User: What surface does this nanobody cover on its target, a tail assembly chaperone from Pseudonocardiaceae, or possibly one domain of it?

Target: MARLDKSALLKRQRADKTAEVDLGEGTVTVRGLTRGEVTQARAAARGGGREVQIHAVENHFIAAGMVDPVMTAAEVAEWLENAPAGDGVAVMEAIQELSGMAEGAQKSGVPRT

Starting nanobody: QVQLVESGGGLVQPGGSLRLSCAASGIISPFYTMGWYRQAPGKQRELVARSTSGGRTKYADSVKGRFTISRDNDKSTVYLQMNSLKPEDTAVYYCNIRYDLLADDDEGDSWGQGTQVTVSS

Predicted starting complex, target first:
């Protein structure tokens, strides 16, 4: 396995891997997010009430991970509002997995098993 | 605010079984993780089992093969089937829910009030 030098390491701007998600009637293609993109999605939650903040993060996270089709956060919001809930969950799970985020929530200070 | 109602705890003899239920209300997003934690007197609260929104599960090593977590998303309910119970399983069991993408903070978690499980002859 080749070693990455500093120059090669710094040129990586997006995750190299994608995945297809089968939604029954067809597939969509997603990718993982970088730390900067996750931070940006979380920053989109500024303002509004808690529900608006949660949905904003989710919509921006999915939009950043969509490769084909490309979607804005507003288009994701419209899609999630009208799609079977399982479709959004499948897409989100794939993006989280490719982003290395599939661990789930844990309360601060609670030992991991 | 998400409200959690646990049920199913009680007193049982070693080798027995219990099934815990936790019903959630006020969920505003399908992207959440639910799980069970337990705390014995004088000990830290520890993870027992959790299920992510995509169905991935994780178990504490001490309960693998004996406990099973499951979800009924239509009822916003998570279950813990506890078989082959041992005295060391005695604890207050707490249900927890958290939205998957929020930054870790205390306001992101909702907890049930707890249900006592006692395994004793």
């Amino acid at each position: 396995m080749a070693r990455l030098d500093k120059s090669a390491l710094l040129k990586r701007q997006r995750a190299d891997k994608t995945a297809e998600v089968d939604l029954g009637e067809g597939t969509v293609t997603v990718r993982g997010l970088t730390r900067g993109e996750v931070t940006q999605a979380r920053a989109a939650a500024r303002g509004g009430g808690r529900e608006v903040q949660i949905h904003a993060v989710e919509n921006h996270f999915i939009a950043a991970g969509m490769v084909d089709p490309v979607m804005t956060a507003a288009e994701v919001a419209e899609w999630l509002e009208n799609a079977p809930a399982g479709d959004g969950v499948a897409v989100m799970e794939a993006i989280q997995e490719l982003s290395g985020m599939a661990e789930g929530a844990q309360k601060s200070g609670v030992p991991r098993t | 605010q998400v409200q959690l109602v646990e049920s199913g705890g009680g007193l049982v003899q070693p080798g027995g079984s219990l099934r815990l239920s936790c019903a959630a209300s006020g969920i505003i997003s399908p992207f959440y993780t639910m799980g069970w934690y337990r705390q014995a007197p004088g000990k830290q609260r520890e993870l027992v089992a959790r299920s992510t929104s995509g169905g991935r599960t994780k178990y504490a090593d001490s309960v693998k093969g004996r406990f099973t977590i499951s979800r009924d998303n239509d009822k916003s309910t998570v279950y813990l089937q506890m078989n082959s119970l041992k005295p060391e399983d005695t604890a207050v069991y707490y249900c927890n829910i958290r939205y998957d993408l929020l930054a870790d903070d205390d306001e992101g978690d909702s907890w049930g009030q707890g249900t006592q499980v006692t395994v004793s002859s």

Expert: It covers a mostly helical surface, with hydrophobic side chains among charged ones, and an adjoining loop. The structures and binding outcomes here are all predictions, with no measured affinities behind them. Numbering is sequential along each chain, not an antibody scheme. Each candidate is built on, and compared with, the best design so far, the current lead.

User: What does aspartate 100 to asparagine do in CDR3?

Expert: It is expected to help, and this candidate becomes the current lead. Aspartate grazes target Gln96, while asparagine grazes Glu93 too, and binder Thr33 gains a hydrogen bond to target Glu103. Removing a negative charge near an acidic surface may explain the gain.

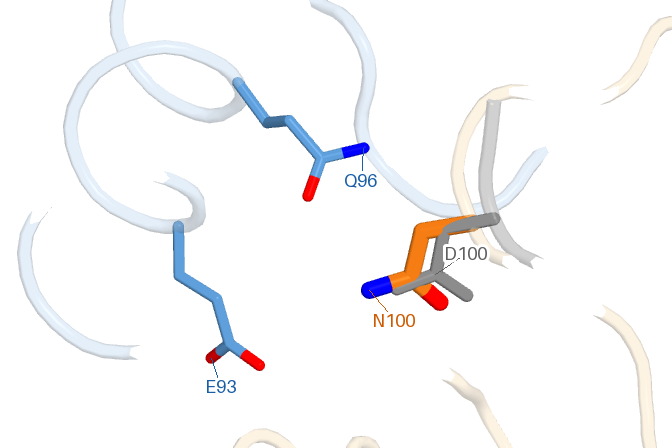
Aspartate 100 to asparagine beside target Glu93 and Gln96, with the old side chain gray, the new one orange and target residues blue. Each close-up shows one of several predicted models, with close polar atoms joined by dashes; the text follows the consensus of the predictions, so the two can differ.

User: How about isoleucine 28 to glutamate in CDR1, with glycine 108 to tyrosine in CDR3?

Expert: The pair is expected to help, so both carry forward. Glutamate keeps isoleucine's contacts with target Glu51, Ile54 and His55 and adds a salt bridge to target Arg50. Where glycine only brushes that arginine, tyrosine rests against it and Ile54 and hydrogen-bonds to target Gln53. Either edit could be responsible.

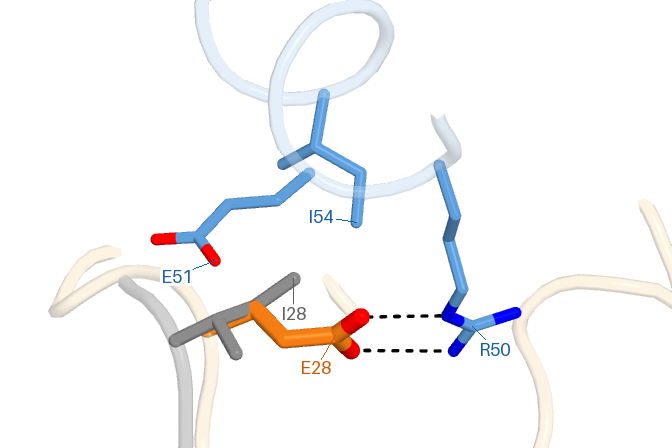
Isoleucine 28 to glutamate, with target Arg50, Glu51 and Ile54.

User: And glutamate 107 to glycine in CDR3?

Expert: That is expected to hurt. The backbone hydrogen bond from this position to target Arg50 disappears, and the pose shifts. Glycine has the same backbone groups, so its flexibility may be what unsettles the loop.

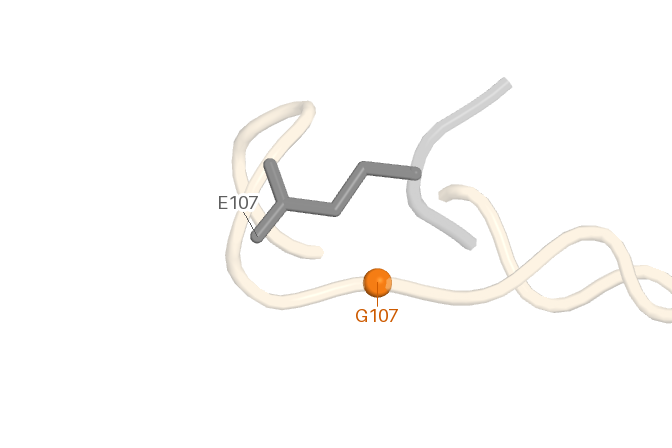
Glutamate 107 to glycine, with the old binder laid onto the new pose and no target residue near enough to draw.

User: What about phenylalanine 31 to histidine in CDR1, plus threonine 52 to asparagine in CDR2?

Expert: Expect these to hurt badly. Phenylalanine nestles among target Glu58, Ile62, Leu80, Gly88, Val89 and Met92, a largely hydrophobic pocket, and the smaller, polar histidine misses Ile62 and Leu80. Asparagine also loses threonine's hydrogen bond to target Glu93 and its contact with Glu103.

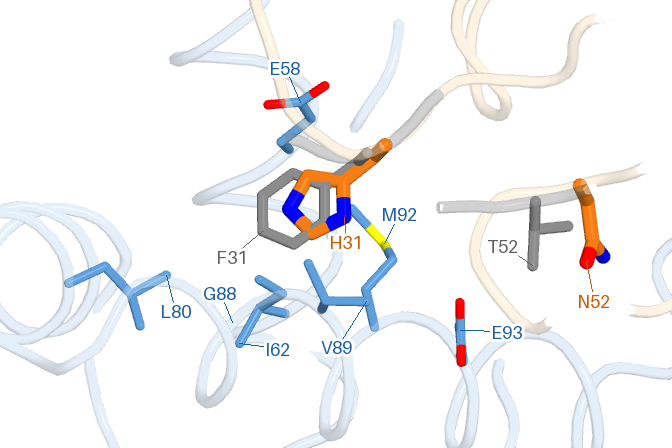
Phenylalanine 31 to histidine and threonine 52 to asparagine, with target Ile62, Leu80, Met92 and Glu93 among the residues shown.

User: Serine 29 to valine in CDR1, with aspartate 105 to tryptophan in CDR3?

Expert: This candidate is expected to hurt greatly, and its placement on the target is unreliable. Serine hydrogen-bonds to target Glu58, which valine's side chain cannot do. Aspartate 105 has no lasting contact to lose, but tryptophan's bulk could also interfere.

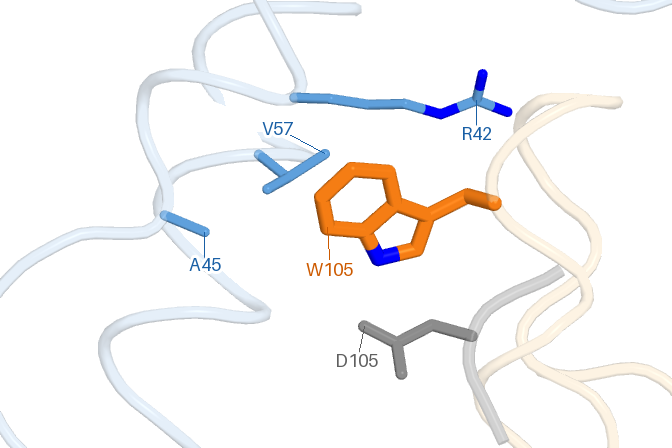
Aspartate 105 to tryptophan, laid onto the earlier pose near target Arg42, Ala45 and Val57.

User: How does phenylalanine 31 to serine fare with arginine 56 to histidine in CDR2?

Expert: Together they are expected to hurt severely. Of the pocket residues, little serine touches only target Met92. Histidine still meets target Glu93 but, being shorter and mostly neutral, loses arginine's salt bridges to Glu93 and Glu97.

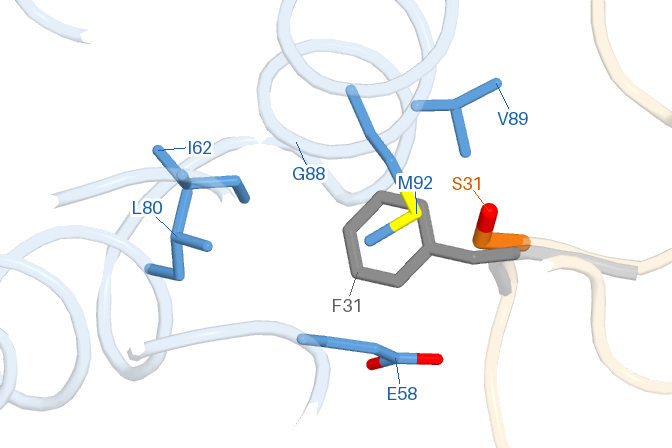
Phenylalanine 31 to serine, with target Glu58, Ile62, Leu80, Gly88, Val89 and Met92.

User: Phenylalanine 31 to leucine, with leucine 101 to asparagine in CDR3?

Expert: They are expected to hurt a lot. Leucine at 31 falls short of target Ile62 and Leu80. The original Leu101 lies against target Val57, Glu58, Phe61, Met92 and Gln96, its backbone hydrogen-bonded to Arg42. Asparagine trades all that for a backbone hydrogen bond to Gln96 in a shifted pose, and is probably too polar for this patch.

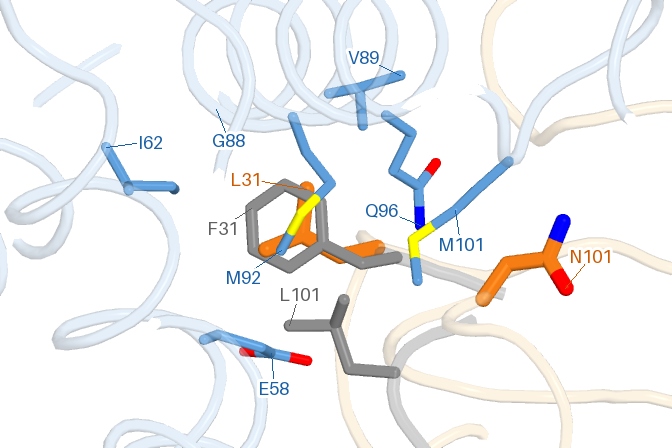
Phenylalanine 31 to leucine and leucine 101 to asparagine, near target Glu58, Ile62, Met92 and Gln96.

User: What if CDR1 takes glutamate 28 to asparagine and serine 29 to arginine?

Expert: That is expected to hurt heavily, and no dependable binding arrangement emerges. Neutral asparagine cannot keep the salt bridge to target Arg50. Arginine might seem a match for target Glu58, but may be too long for serine's place.

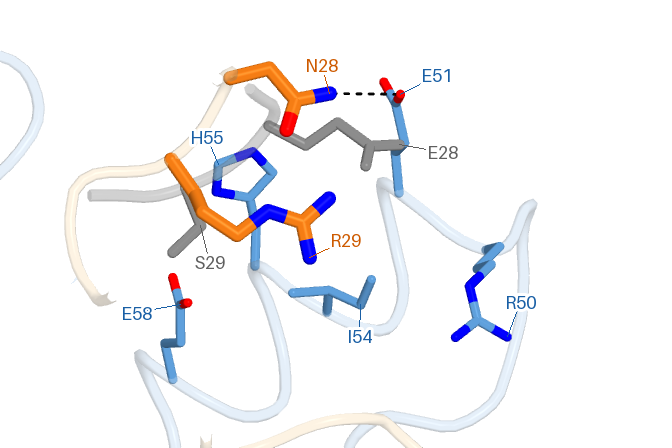
Glutamate 28 to asparagine and serine 29 to arginine, with target Arg50, Glu51, Ile54, His55 and Glu58.

User: Leucine 102 to phenylalanine and aspartate 109 to serine, both in CDR3?

Expert: These are expected to help, and the candidate takes over as the current lead. Leucine touches only target Ile54, whereas the broader ring also reaches Arg42 and Val57 as the pose shifts. Neither residue at 109 holds a steady contact. The extra packing is a plausible cause, though losing a charge could matter too.

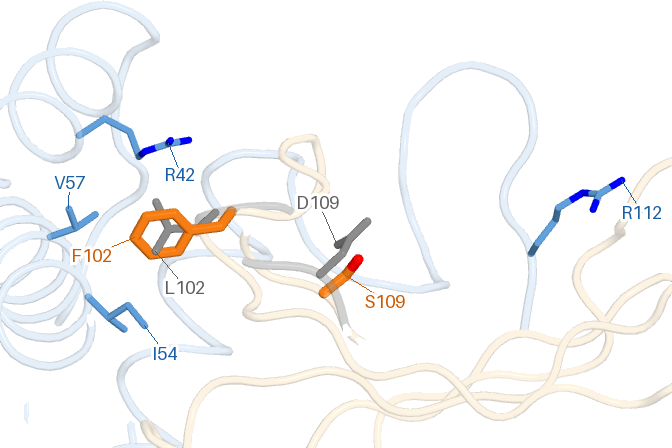
Leucine 102 to phenylalanine and aspartate 109 to serine, with target Arg42, Ile54, Val57 and Arg112.

User: Lysine 58 to tyrosine in CDR2, with tyrosine 99 to arginine in CDR3?

Expert: The combination is expected to hurt sharply. The new tyrosine leans on target Glu103, which lysine only skims. But arginine gives up Tyr99's packing on target Ile54 and brings a positive charge near target Arg50, probably repelling it. The pose moves, and binder Glu28 loses its salt bridge.

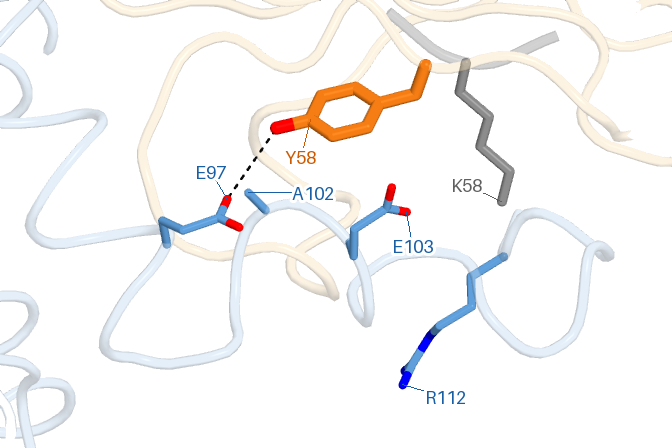
Lysine 58 to tyrosine, with target Glu97, Ala102, Glu103 and Arg112.

User: What about threonine 52 to histidine and glycine 54 to tyrosine in CDR2?

Expert: Expect them to hurt considerably. Tyrosine keeps glycine's backbone hydrogen bond to target Glu93 and adds packing on Gly86 and Val89. However, histidine loses threonine's hydrogen bond to Glu93, and binder Arg56 loses its salt bridge there. The new packing seems not to compensate.

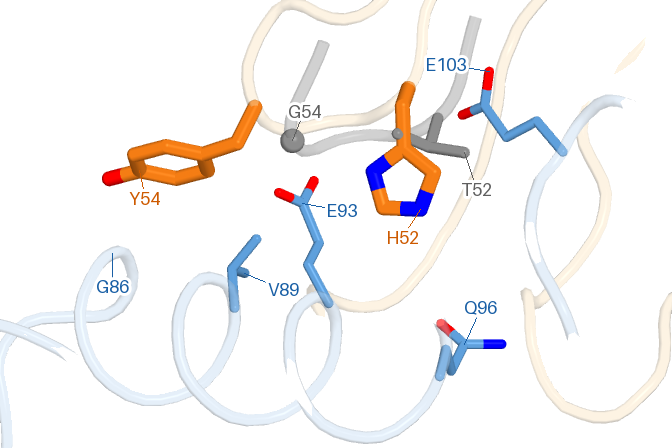
Glycine 54 to tyrosine and threonine 52 to histidine, with target Gly86, Val89, Glu93, Gln96 and Glu103.

User: Serine 29 to tyrosine, with glycine 54 to aspartate?

Expert: This pairing is expected to hurt badly and leaves the pose uncertain. Tyrosine may be too large to reproduce serine's bond to target Glu58. Aspartate would put a negative charge where glycine's backbone meets target Glu93.

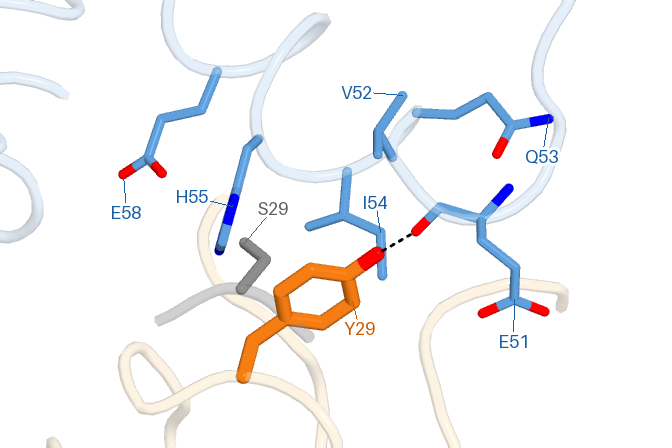
Serine 29 to tyrosine, with target Ile54, His55, Glu58 and neighbors.

User: What happens on reverting glutamate 28 to isoleucine and phenylalanine 102 to leucine?

Expert: Going back is expected to hurt greatly. Isoleucine loses the salt bridge to target Arg50, and leucine keeps target Ile54 but not Arg42 or Val57. That supports the earlier edits jointly, without separating them.

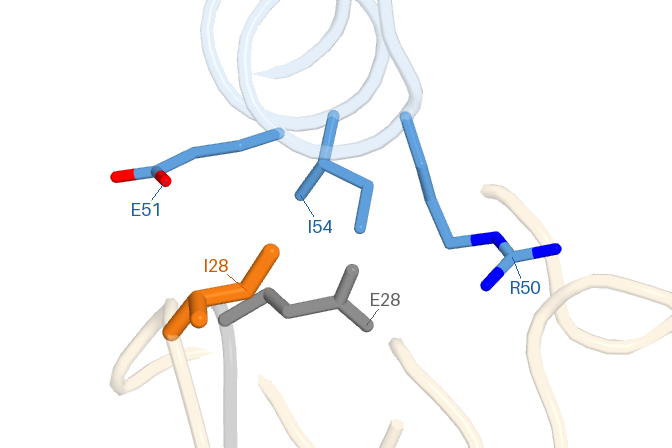
Glutamate 28 to isoleucine, with target Arg50, Glu51 and Ile54.

User: Phenylalanine 31 to isoleucine, with tyrosine 108 to aspartate?

Expert: They are expected to hurt substantially. Isoleucine is hydrophobic but misses target Ile62 and Leu80. Aspartate loses tyrosine's packing on target Arg50 and Ile54, forming no salt bridge in exchange, and the pose shifts.

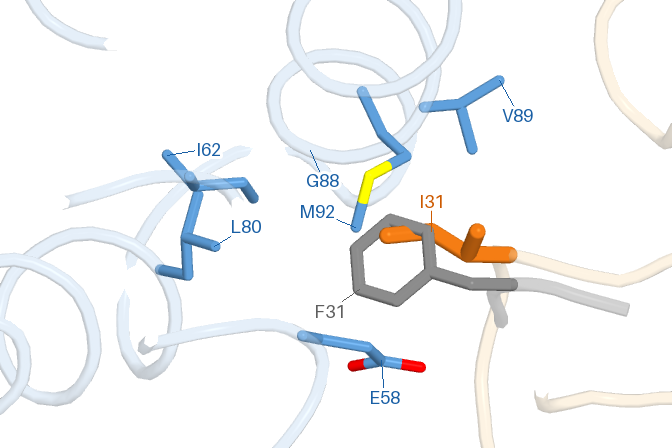
Phenylalanine 31 to isoleucine, with target Glu58, Ile62, Leu80, Gly88, Val89 and Met92.

User: And leucine 101 to phenylalanine, with tyrosine 108 to glutamate?

Expert: This candidate is expected to hurt severely. In a shifted pose, the ring at 101 gains target Ile54 but loses Glu58, Phe61 and Gln96, suggesting a poorer fit. Glutamate merely brushes Ile54 and lacks tyrosine's contact with target Arg50, whose salt bridge to binder Glu28 also goes.

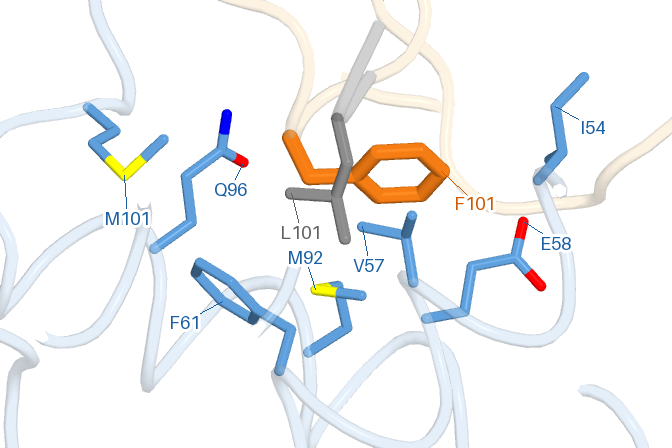
Leucine 101 to phenylalanine, with target Ile54, Val57, Phe61, Met92 and neighbors.

User: Threonine 57 to arginine in CDR2?

Expert: It is expected to make little difference, so the current lead stays. Threonine only grazes target Gly104, and arginine finds no lasting partner, although the pose shifts.

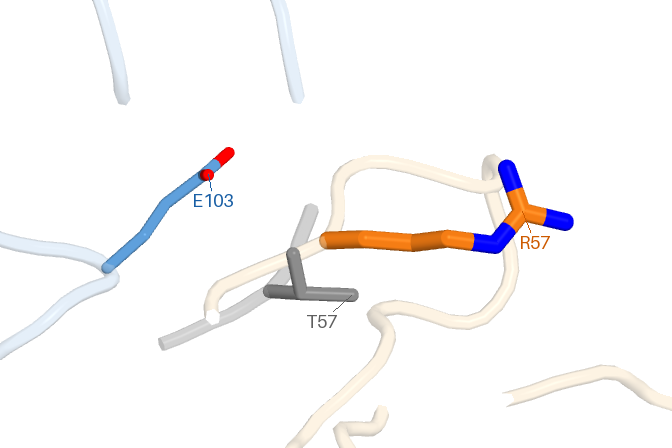
Threonine 57 to arginine, with target Glu103.

User: Glutamate 28 to glutamine, with leucine 101 to tyrosine?

Expert: The two are expected to hurt a great deal. Glutamine has glutamate's shape without its charge, and loses target Arg50 and Ile54. Tyrosine keeps most of leucine's contacts but swaps target Val57 for Met101. Both the missing charge and the added bulk could contribute.

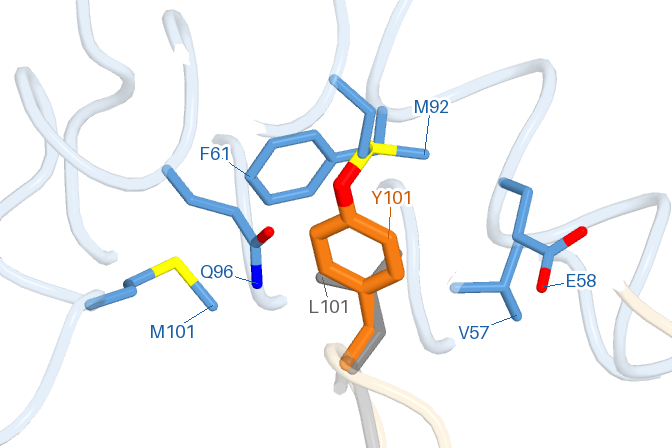
Leucine 101 to tyrosine, with target Val57, Phe61, Met92, Met101 and neighbors.

User: Tyrosine 59 to phenylalanine in CDR2?

Expert: Predicted binding is essentially unchanged, and the edit is not kept. Neither ring steadily touches the target, so the hydroxyl appears dispensable. Binder Phe102 loses contact with target Arg42 at no evident cost.

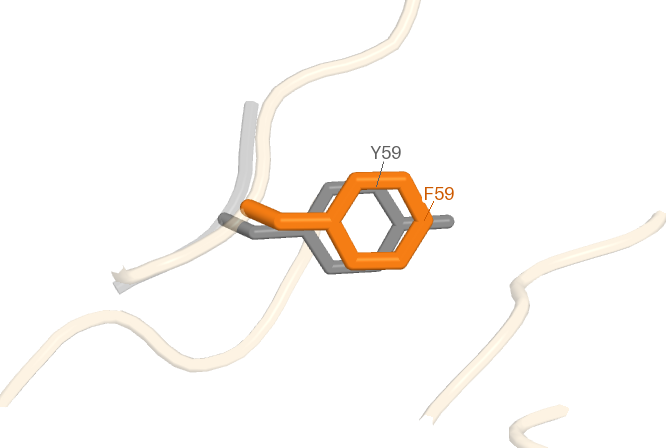
Tyrosine 59 to phenylalanine, with no target residue near enough to draw.

User: Phenylalanine 31 to leucine, with tyrosine 108 to leucine?

Expert: Expect these to hurt heavily. Leucine at 108 preserves the packing on target Arg50 and Ile54, while leucine at 31 loses target Ile62, Leu80 and Gly88. That points toward the underfilled pocket, though neither edit appears alone.

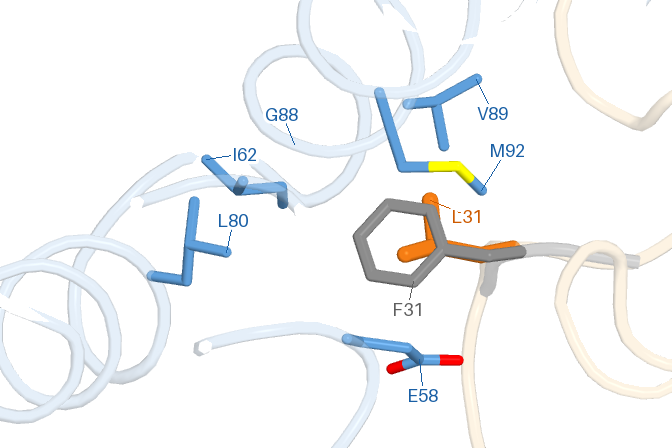
Phenylalanine 31 to leucine, with target Glu58, Ile62, Leu80, Gly88, Val89 and Met92.

User: Which design comes out best?

Expert: The one that adds Glu28, Asn100, Phe102, Tyr108 and Ser109 to the starting nanobody. It is predicted to bind far better than the start, with a confidently modelled interface.

Final nanobody: QVQLVESGGGLVQPGGSLRLSCAASGIESPFYTMGWYRQAPGKQRELVARSTSGGRTKYADSVKGRFTISRDNDKSTVYLQMNSLKPEDTAVYYCNIRYNLFADDDEYSSWGQGTQVTVSS

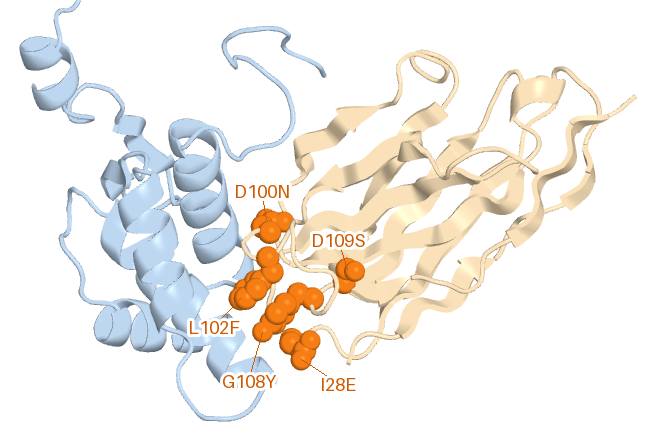
The final complex, with the target pale blue, the binder pale orange and side chains that differ from the start as orange spheres.

User: So what does this target want from a binder?

Expert: The predictions favor a closely fitted hydrophobic center: binder Phe31 reaching target Ile62 and Leu80, Leu101 against target Val57, Phe61 and Met92, and aromatic rings at binder positions 99, 102 and 108 around target Ile54.

Around it they favor complementary charges. Binder Glu28 and Asp104 pair with target Arg50 and Arg42 respectively, binder Arg56 with target Glu93 and Glu97, and binder Arg50 with target Glu103. Small binder residues supply hydrogen bonds, Ser29 to target Glu58 and Thr52 and Gly54 to target Glu93, while neutral Asn100 bonds to target Gln96.

They disfavor glycine at binder position 107 and, less certainly because those edits come in pairs, smaller side chains at 31, larger ones at 29, 52 or 54, polar or aromatic ones at 101, acids at 108, and a positive charge near target Arg50.